Designing a minibinder against a DUF4286 family protein

A phenylalanine on a strand of the target lies in the middle of this binding site, with small polar and nonpolar side chains on nearby strands and charged loops around them. The target is a DUF4286 family protein from a Saprospiraceae bacterium, possibly one domain of it, and the binder has 94 residues. Every structure and binding effect described here is predicted by computer, and none is measured at the bench.

Target sequence: MISYNVSVTIDSEIEQEWVEWMKTIHIPDVMATGCFTEYRFYKLMKPEDEEGLTFIMQYKALTMEDYHRYSTDHAPALQQETHKRYKDRFVAFRTIMVEV

Starting binder: NVKERAIVEFEDSYGNKITADVERYDDHIILDADIKLGDDKDSLKKFSKSFAKEFAEEMGLSNPKIVIGLADILLVILQNMKDGKVRVKIEIDI

Modelled complex:
């Protein structure tokens, strides 16, 4: 089992719009690629006096080949849609984990 | 290929150390880091913030969300370590 983790830090004033877009458009589009079997979407808990909002998405793939197919065939277009809509208002961080 | 390579080292007064191989591309950075922790778990937030700030300064990155986000995910990773060592690879949009 592969976990594809995407951490996104956003401007706080776009939180409600960002979360709605993620839930209704972006995450469904990622799942529609057929590369992942499930996802989890989290808001990172932080003290109120700290700036920035960070969200973590975990997409589960059965095999590394499924992740590579996503990365090669789908990720560029999906990431471009996010950059077009939210340019300069977010930063993404990506890690890959393998269940042992 | 226009990518740039660097090594970034950081150590704080609590014994926390990070050594990172950095590959820079036009639109992202690959941060490949070996991290050794000292004994004080309460120091991890400060360590994560200080490294993220130092890393952004050394790489000439002005977007404050990079510092904020990198500090956040490093703290999550470090708080969940079973041993005092981890190797982590992070792709960072720039």
């Amino acid at each position: 089992m592969i976990s594809y983790n995407v951490s996104v830090t956003i401007d706080s004033e776009i939180e409600q719009e960002w979360v709605e877009w993620m839930k209704t458009i972006h995450i469904p589009d990622v799942m529609a690629t057929g590369c992942f079997t499930e996802y989890r979407f989290y808001k990172l808990m932080k003290p109120e006096d700290e700036e920035g909002l960070t969200f973590i998405m975990q997409y589960k793939a059965l095999t590394m080949e499924d992740y590579h197919r996503y990365s090669t065939d789908h990720a560029p277009a999906l990431q471009q849609e996010t950059h077009k809509r939210y340019k300069d208002r977010f930063v993404a961080f990506r890690t890959i984990m393998v269940e042992v | 290929n226009v990518k740039e390579r660097a090594i970034v080292e950081f150590e704080d007064s609590y014994g926390n150390k990070i050594t990172a191989d950095v590959e820079r591309y036009d639109d992202h950075i690959i941060l490949d880091a070996d991290i050794k922790l000292g004994d004080d778990k309460d120091s991890l937030k400060k360590f994560s913030k200080s490294f993220a700030k130092e890393f952004a300064e050394e790489m000439g990155l002005s977007n404050p969300k990079i510092v904020i986000g990198l500090a956040d995910i490093l703290l999550v990773i470090l708080q969940n370590m079973k041993d005092g060592k981890v190797r982590v690879k992070i792709e960072i949009d720039i």

That phenylalanine is the target's F93. At the start, the binder meets it with L70 and I73 from its second helix and I90 and I92 from its fourth strand. The same binder strand pairs with the target's backbone at A92 and R94, while K45 and K49 on the binder's first helix form salt bridges with the target's E50. Each mutant is made from the working design, the best so far, and compared with it.

What happens when the binder takes K49->W and E91->A together?

Prediction: The mutant ranks far lower. Binder K49 pairs with target E50, whereas tryptophan finds no lasting partner. Alanine at binder position 91 keeps the backbone hydrogen bond to target R94 but gives up the salt bridge and side-chain packing. Lost charge pairing is a plausible cause, though the blame cannot be divided between the mutations.

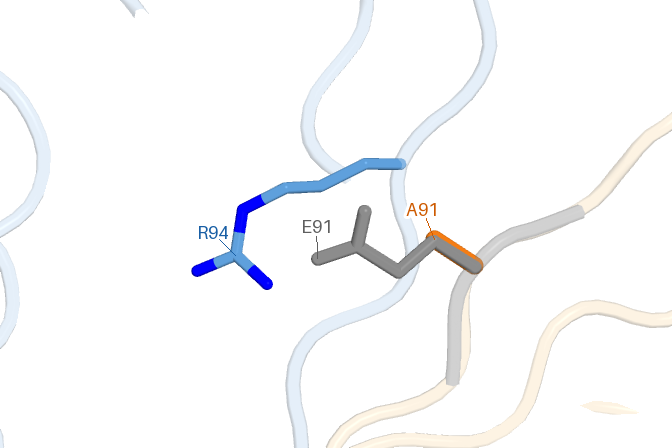
Binder E91->A beside target R94, with the old side chain in gray, the new one in orange and target residues in blue. Each close-up shows one of several predicted models, with close polar atoms joined by dashes; a bond that most other predictions lack is treated as absent in the text.

How does the binder fare with K49->Q and G69->K?

Prediction: It underperforms badly in silico, and no reliable bound arrangement emerges. Glutamine removes the charge that pairs with target E50. Binder G69, on the second helix, only grazes target T9, T54 and F93, but a lysine there may need more room than the interface offers. Either mutation could be responsible.

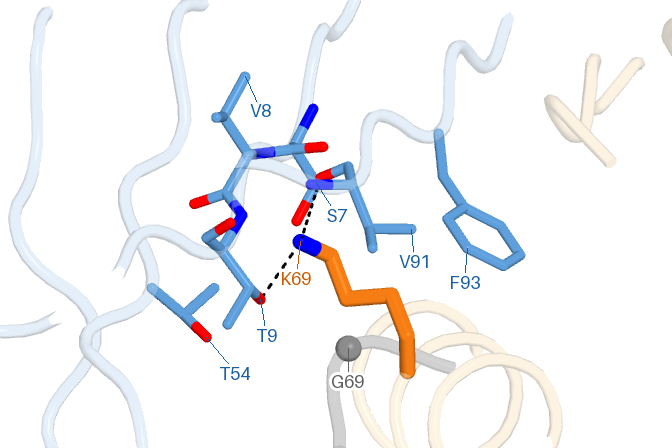
Binder G69->K with target S7, V8, T9, T54, V91 and F93.

What about I66->Y, on the binder's second helix?

Prediction: This mutant ranks lower. Tyrosine rests against target V91 just as isoleucine does. Elsewhere, binder I73 shifts from target F93 to S7, and binder E91 loses its side-chain contact with target R94. The larger ring may nudge the binder, but these contacts offer no firm explanation.

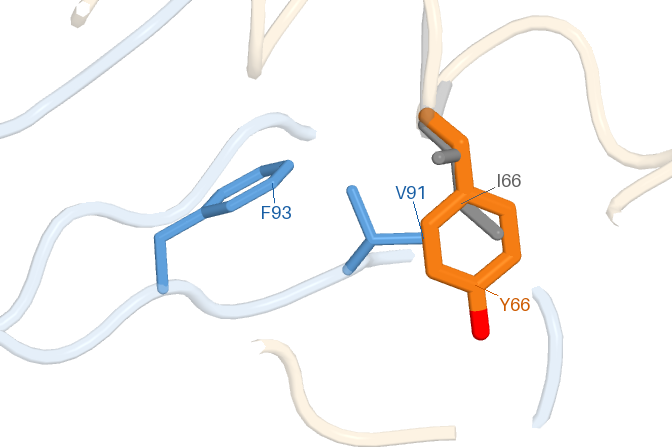
Binder I66->Y with target V91 and F93.

Further along that helix, what does D72->Q do?

Prediction: The ranking falls steeply, and the binder can no longer be placed with confidence. Binder D72 nestles against target L44, K46 and T54, forming a salt bridge with K46 and a hydrogen bond with T54. Glutamine is longer and neutral. The short acid apparently earns its place despite the like charge of target E50 nearby.

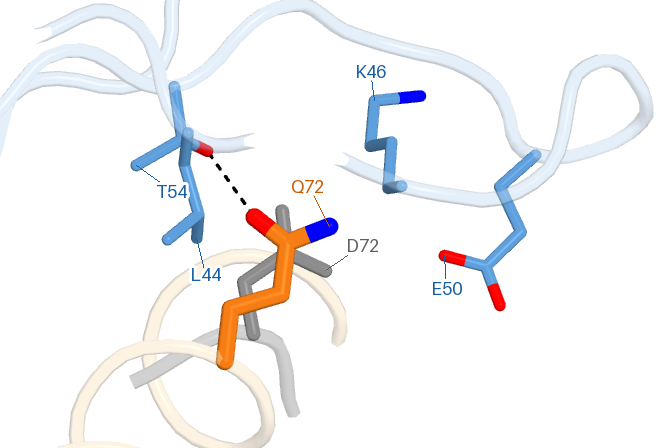
Binder D72->Q with target L44, K46, E50 and T54.

Suppose the binder takes K45->R and E91->D?

Prediction: The pair outperforms the working design in silico, and both mutations are carried forward. Binder R45 keeps the salt bridge to target E50 and adds packing against P47 and E50. The shorter D91 retains backbone pairing and packing with target R94 but loses the salt bridge, and binder I73 leaves target F93. The arginine's broader contact may help, although this mutant alone cannot assign the credit.

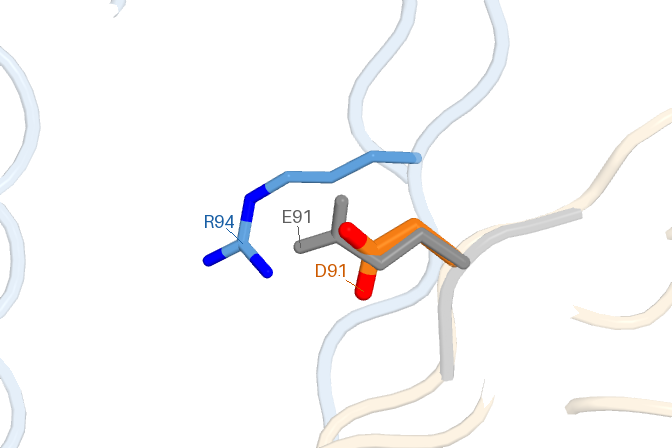
Binder E91->D beside target R94.

What follows from N63->Q in a binder loop and D93->N on its fourth strand?

Prediction: The mutant ranks lower. Position 63 only brushes target V91 with either side chain. Binder N93 keeps its contacts with target A92, but the salt bridge to R94 becomes a neutral hydrogen bond, and binder I68 loses touch with target E51. The missing charge is a reasonable suspect, though it is not tested alone.

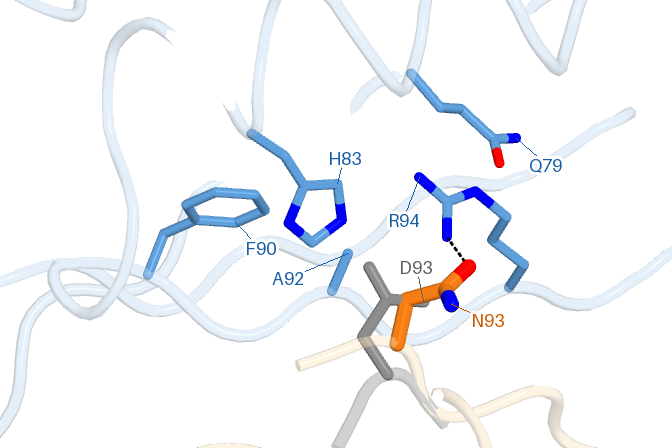
Binder D93->N with target Q79, H83, F90, A92 and R94.

And if the binder's mutations are K65->Y and D93->T?

Prediction: The result ranks much lower. Binder K65, on the second helix, lies along target T9, I10, R89, F90 and V91, with a salt bridge to D11 and a hydrogen bond to the D88 backbone. Tyrosine keeps much of the packing, but loses F90 and D88 and offers D11 only a hydrogen bond. Binder T93 likewise trades its salt bridge to target R94 for a hydrogen bond. Together they suggest that neutral polar groups substitute poorly for these charges.

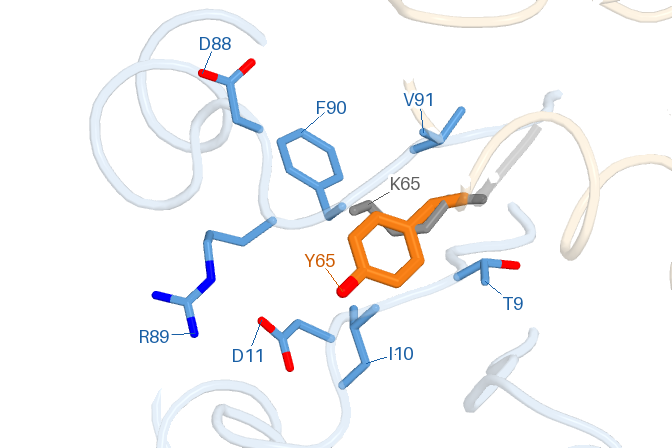
Binder K65->Y with target T9, I10, D11, D88, R89, F90 and V91.

Where does V88->I, on the binder's fourth strand, leave the design?

Prediction: The ranking is about level, and valine stays. Neither side chain makes persistent contact with the target, so the extra carbon presumably has little to act on.

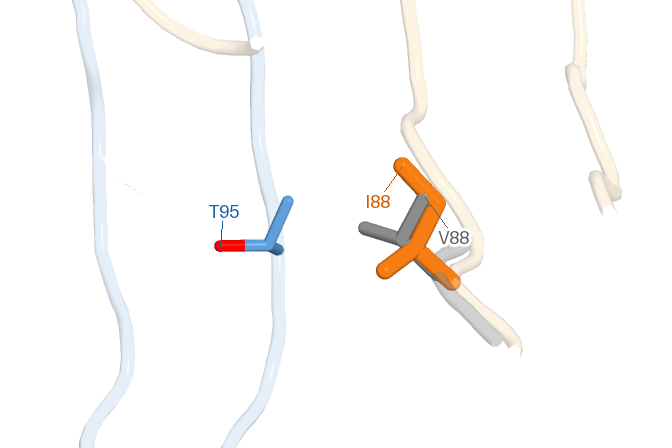
Binder V88->I with target T95.

Back on the binder's second helix, what comes of I68->K?

Prediction: This mutant underperforms by a wide margin in silico, with no dependable model of the complex. Binder I68 fits against target T9, E51 and G52. Although a lysine might seem a natural partner for E51, the spot probably calls for the compact, nonpolar shape of isoleucine.

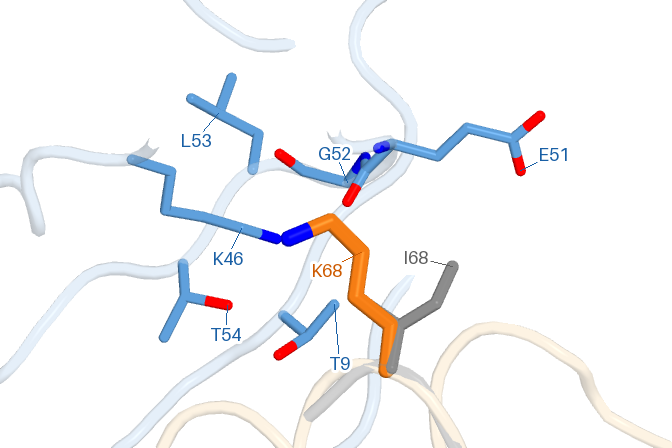
Binder I68->K, laid onto the earlier design's pose, with target T9, K46, E51, G52, L53 and T54.

What is the effect of I73->V on the same helix?

Prediction: The mutant ranks higher and becomes the working design. Binder I73 has been touching target S7, whereas valine settles against F93. Binder I68 meanwhile loses its contact with target E51. One carbon fewer may let the helix sit more comfortably on the phenylalanine.

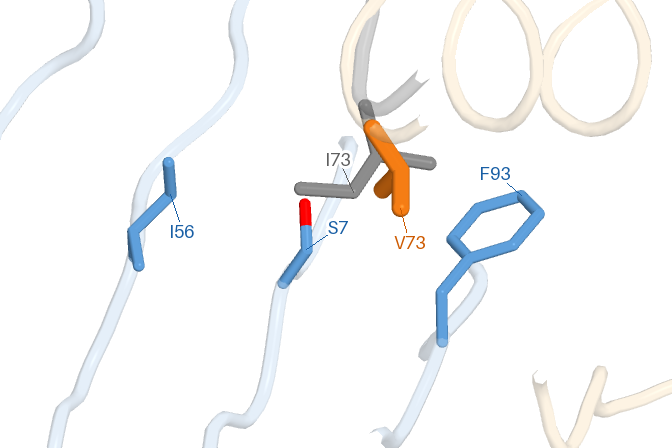
Binder I73->V with target S7, I56 and F93.

What if the binder's first helix takes R45->K?

Prediction: Lysine underperforms arginine in silico, so R45 remains. Both form a salt bridge with target E50 and lie against it, but only arginine also reaches P47. This single mutation supports a role for arginine in the earlier gain, perhaps because its broad, flat tip covers more of the target loop.

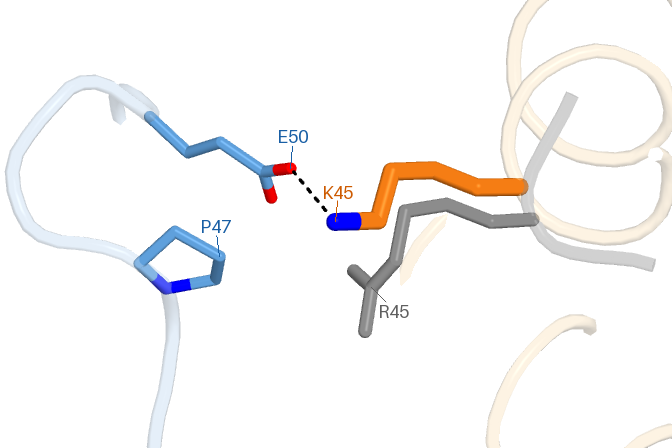
Binder R45->K with target P47 and E50.

How does V73->H compare, at the binder position facing target F93?

Prediction: Histidine ranks higher and is carried forward. It keeps valine's contact with target F93, extends the packing to S7 and R94, and hydrogen bonds to S7 and T95. Elsewhere, binder I77 meets target T95, binder K89 bonds to T95 through a backbone hydrogen bond, and binder D93 bonds to target H83. In exchange, binder I90 leaves T95 and R45 stops leaning on E50, though that salt bridge survives. A ring with polar nitrogens seems well matched to a phenylalanine flanked by hydroxyl groups.

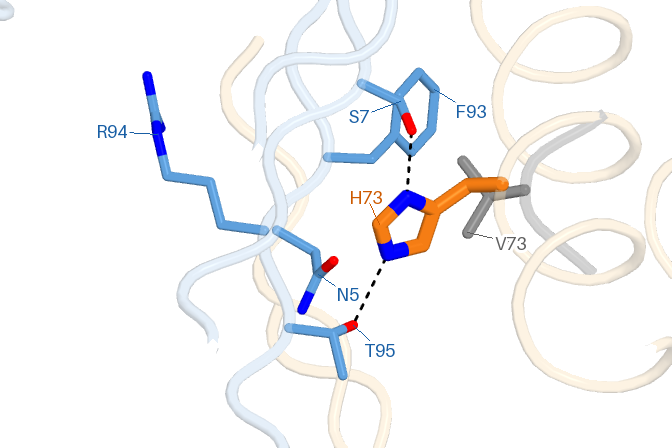
Binder V73->H with target N5, S7, F93, R94 and T95.

What do L70->M and K89->L do in combination?

Prediction: They rank far lower, and the binder's position becomes uncertain. Binder L70 rests on target F93, and the unbranched methionine may fit it less well. Binder K89 bonds to target T95 through a backbone hydrogen bond, so that contact gives no clear reason to prefer lysine. The two effects cannot be separated.

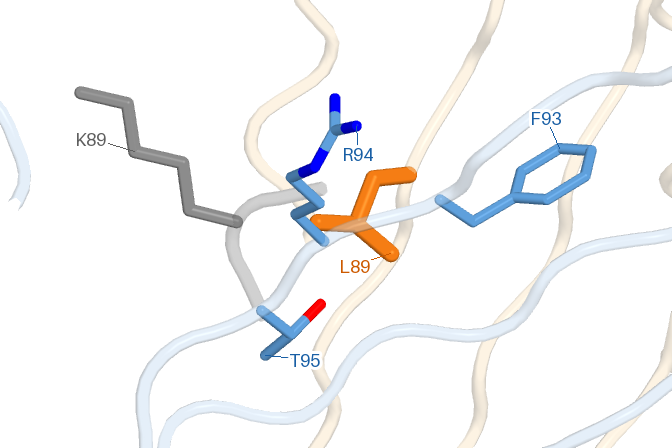
Binder K89->L, laid onto the earlier design's pose, with target F93, R94 and T95.

On the binder's third strand, what does A33->L bring?

Prediction: The ranking hardly moves, and alanine is retained. Neither residue engages the target consistently. Binder V76 picks up a contact with target I56, without evident benefit.

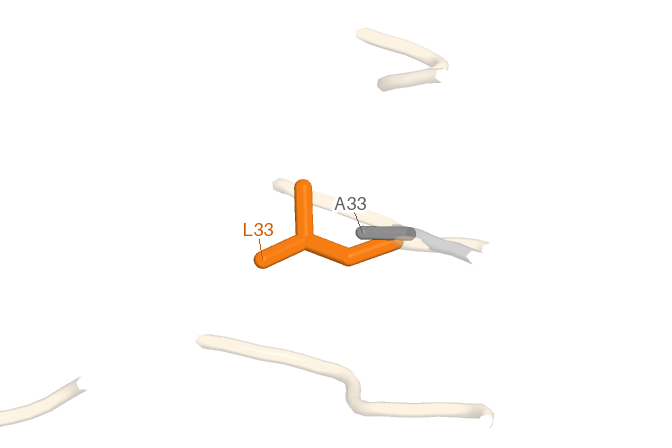
Binder A33->L, with no target residue close enough to draw.

How do R45->S and L70->S play out in the binder?

Prediction: In silico, the mutant underperforms heavily. Serine at 45 loses both the salt bridge to target E50 and the contact with P47. Serine at 70 scarcely reaches target F93, and binder I68 comes away from target T9. Both serines are probably too short for these roles, though their shares of the loss are unknown.

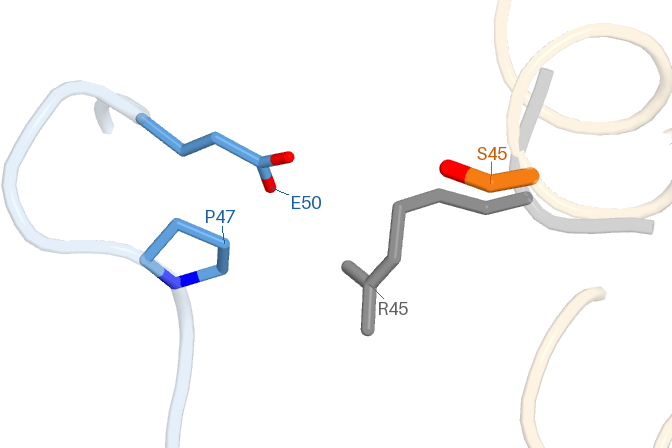
Binder R45->S with target P47 and E50.

What about F10->H, on the binder's first strand?

Prediction: It ranks about even with the working design, which keeps its phenylalanine. Neither ring holds a contact with the target, consistent with the lack of effect.

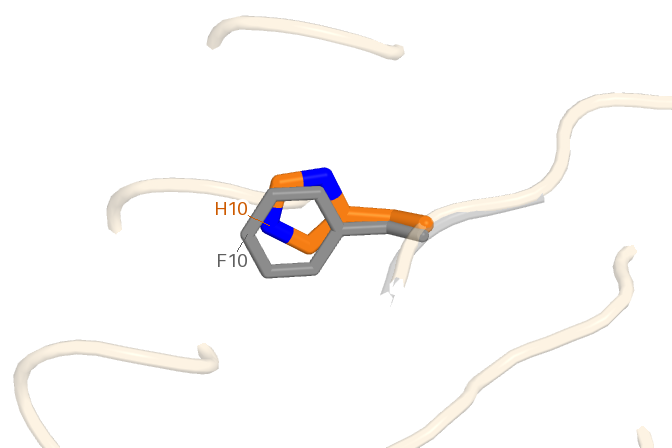
Binder F10->H, with no target residue near enough to show.

The best design overall is therefore the one obtained with V73->H. It differs from the start by K45->R, I73->H and E91->D, ranks far higher, and has a confidently predicted interface.

Final binder: NVKERAIVEFEDSYGNKITADVERYDDHIILDADIKLGDDKDSLRKFSKSFAKEFAEEMGLSNPKIVIGLADHLLVILQNMKDGKVRVKIDIDI

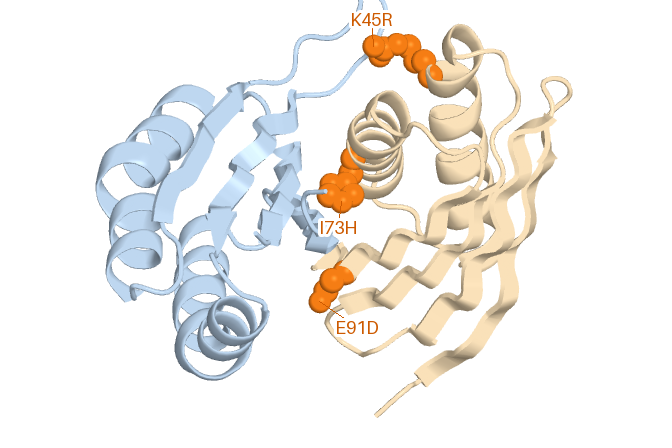
The final complex, with the target in pale blue, the binder in pale orange and the side chains that differ from the start as orange spheres.

So what does this target want? At the center, the predictions favor nonpolar binder residues around target F93, namely L70, I90 and I92, joined by a histidine at 73 that can also hydrogen bond to target S7 and T95. Alongside, they favor isoleucine at binder positions 66 and 68, against target V91 and T9. Binder positions 91 and 93 pair with the target's backbone at R94 and A92, and the side-chain salt bridge at 91 appears dispensable.

Around the rim, the predictions favor complementary charges: binder R45 and K49 for target E50, binder K65 for target D11, and binder D72 and D93 for target K46 and R94. The evidence is most direct for R45 and D72, since the others change only in paired mutations. The tested changes at binder positions 10, 33 and 88 make little difference. The predictions argue against tyrosine at 66, lysine at 68 and glutamine at 72, and, more tentatively, against enlarging G69, replacing L70 or neutralizing the other rim charges.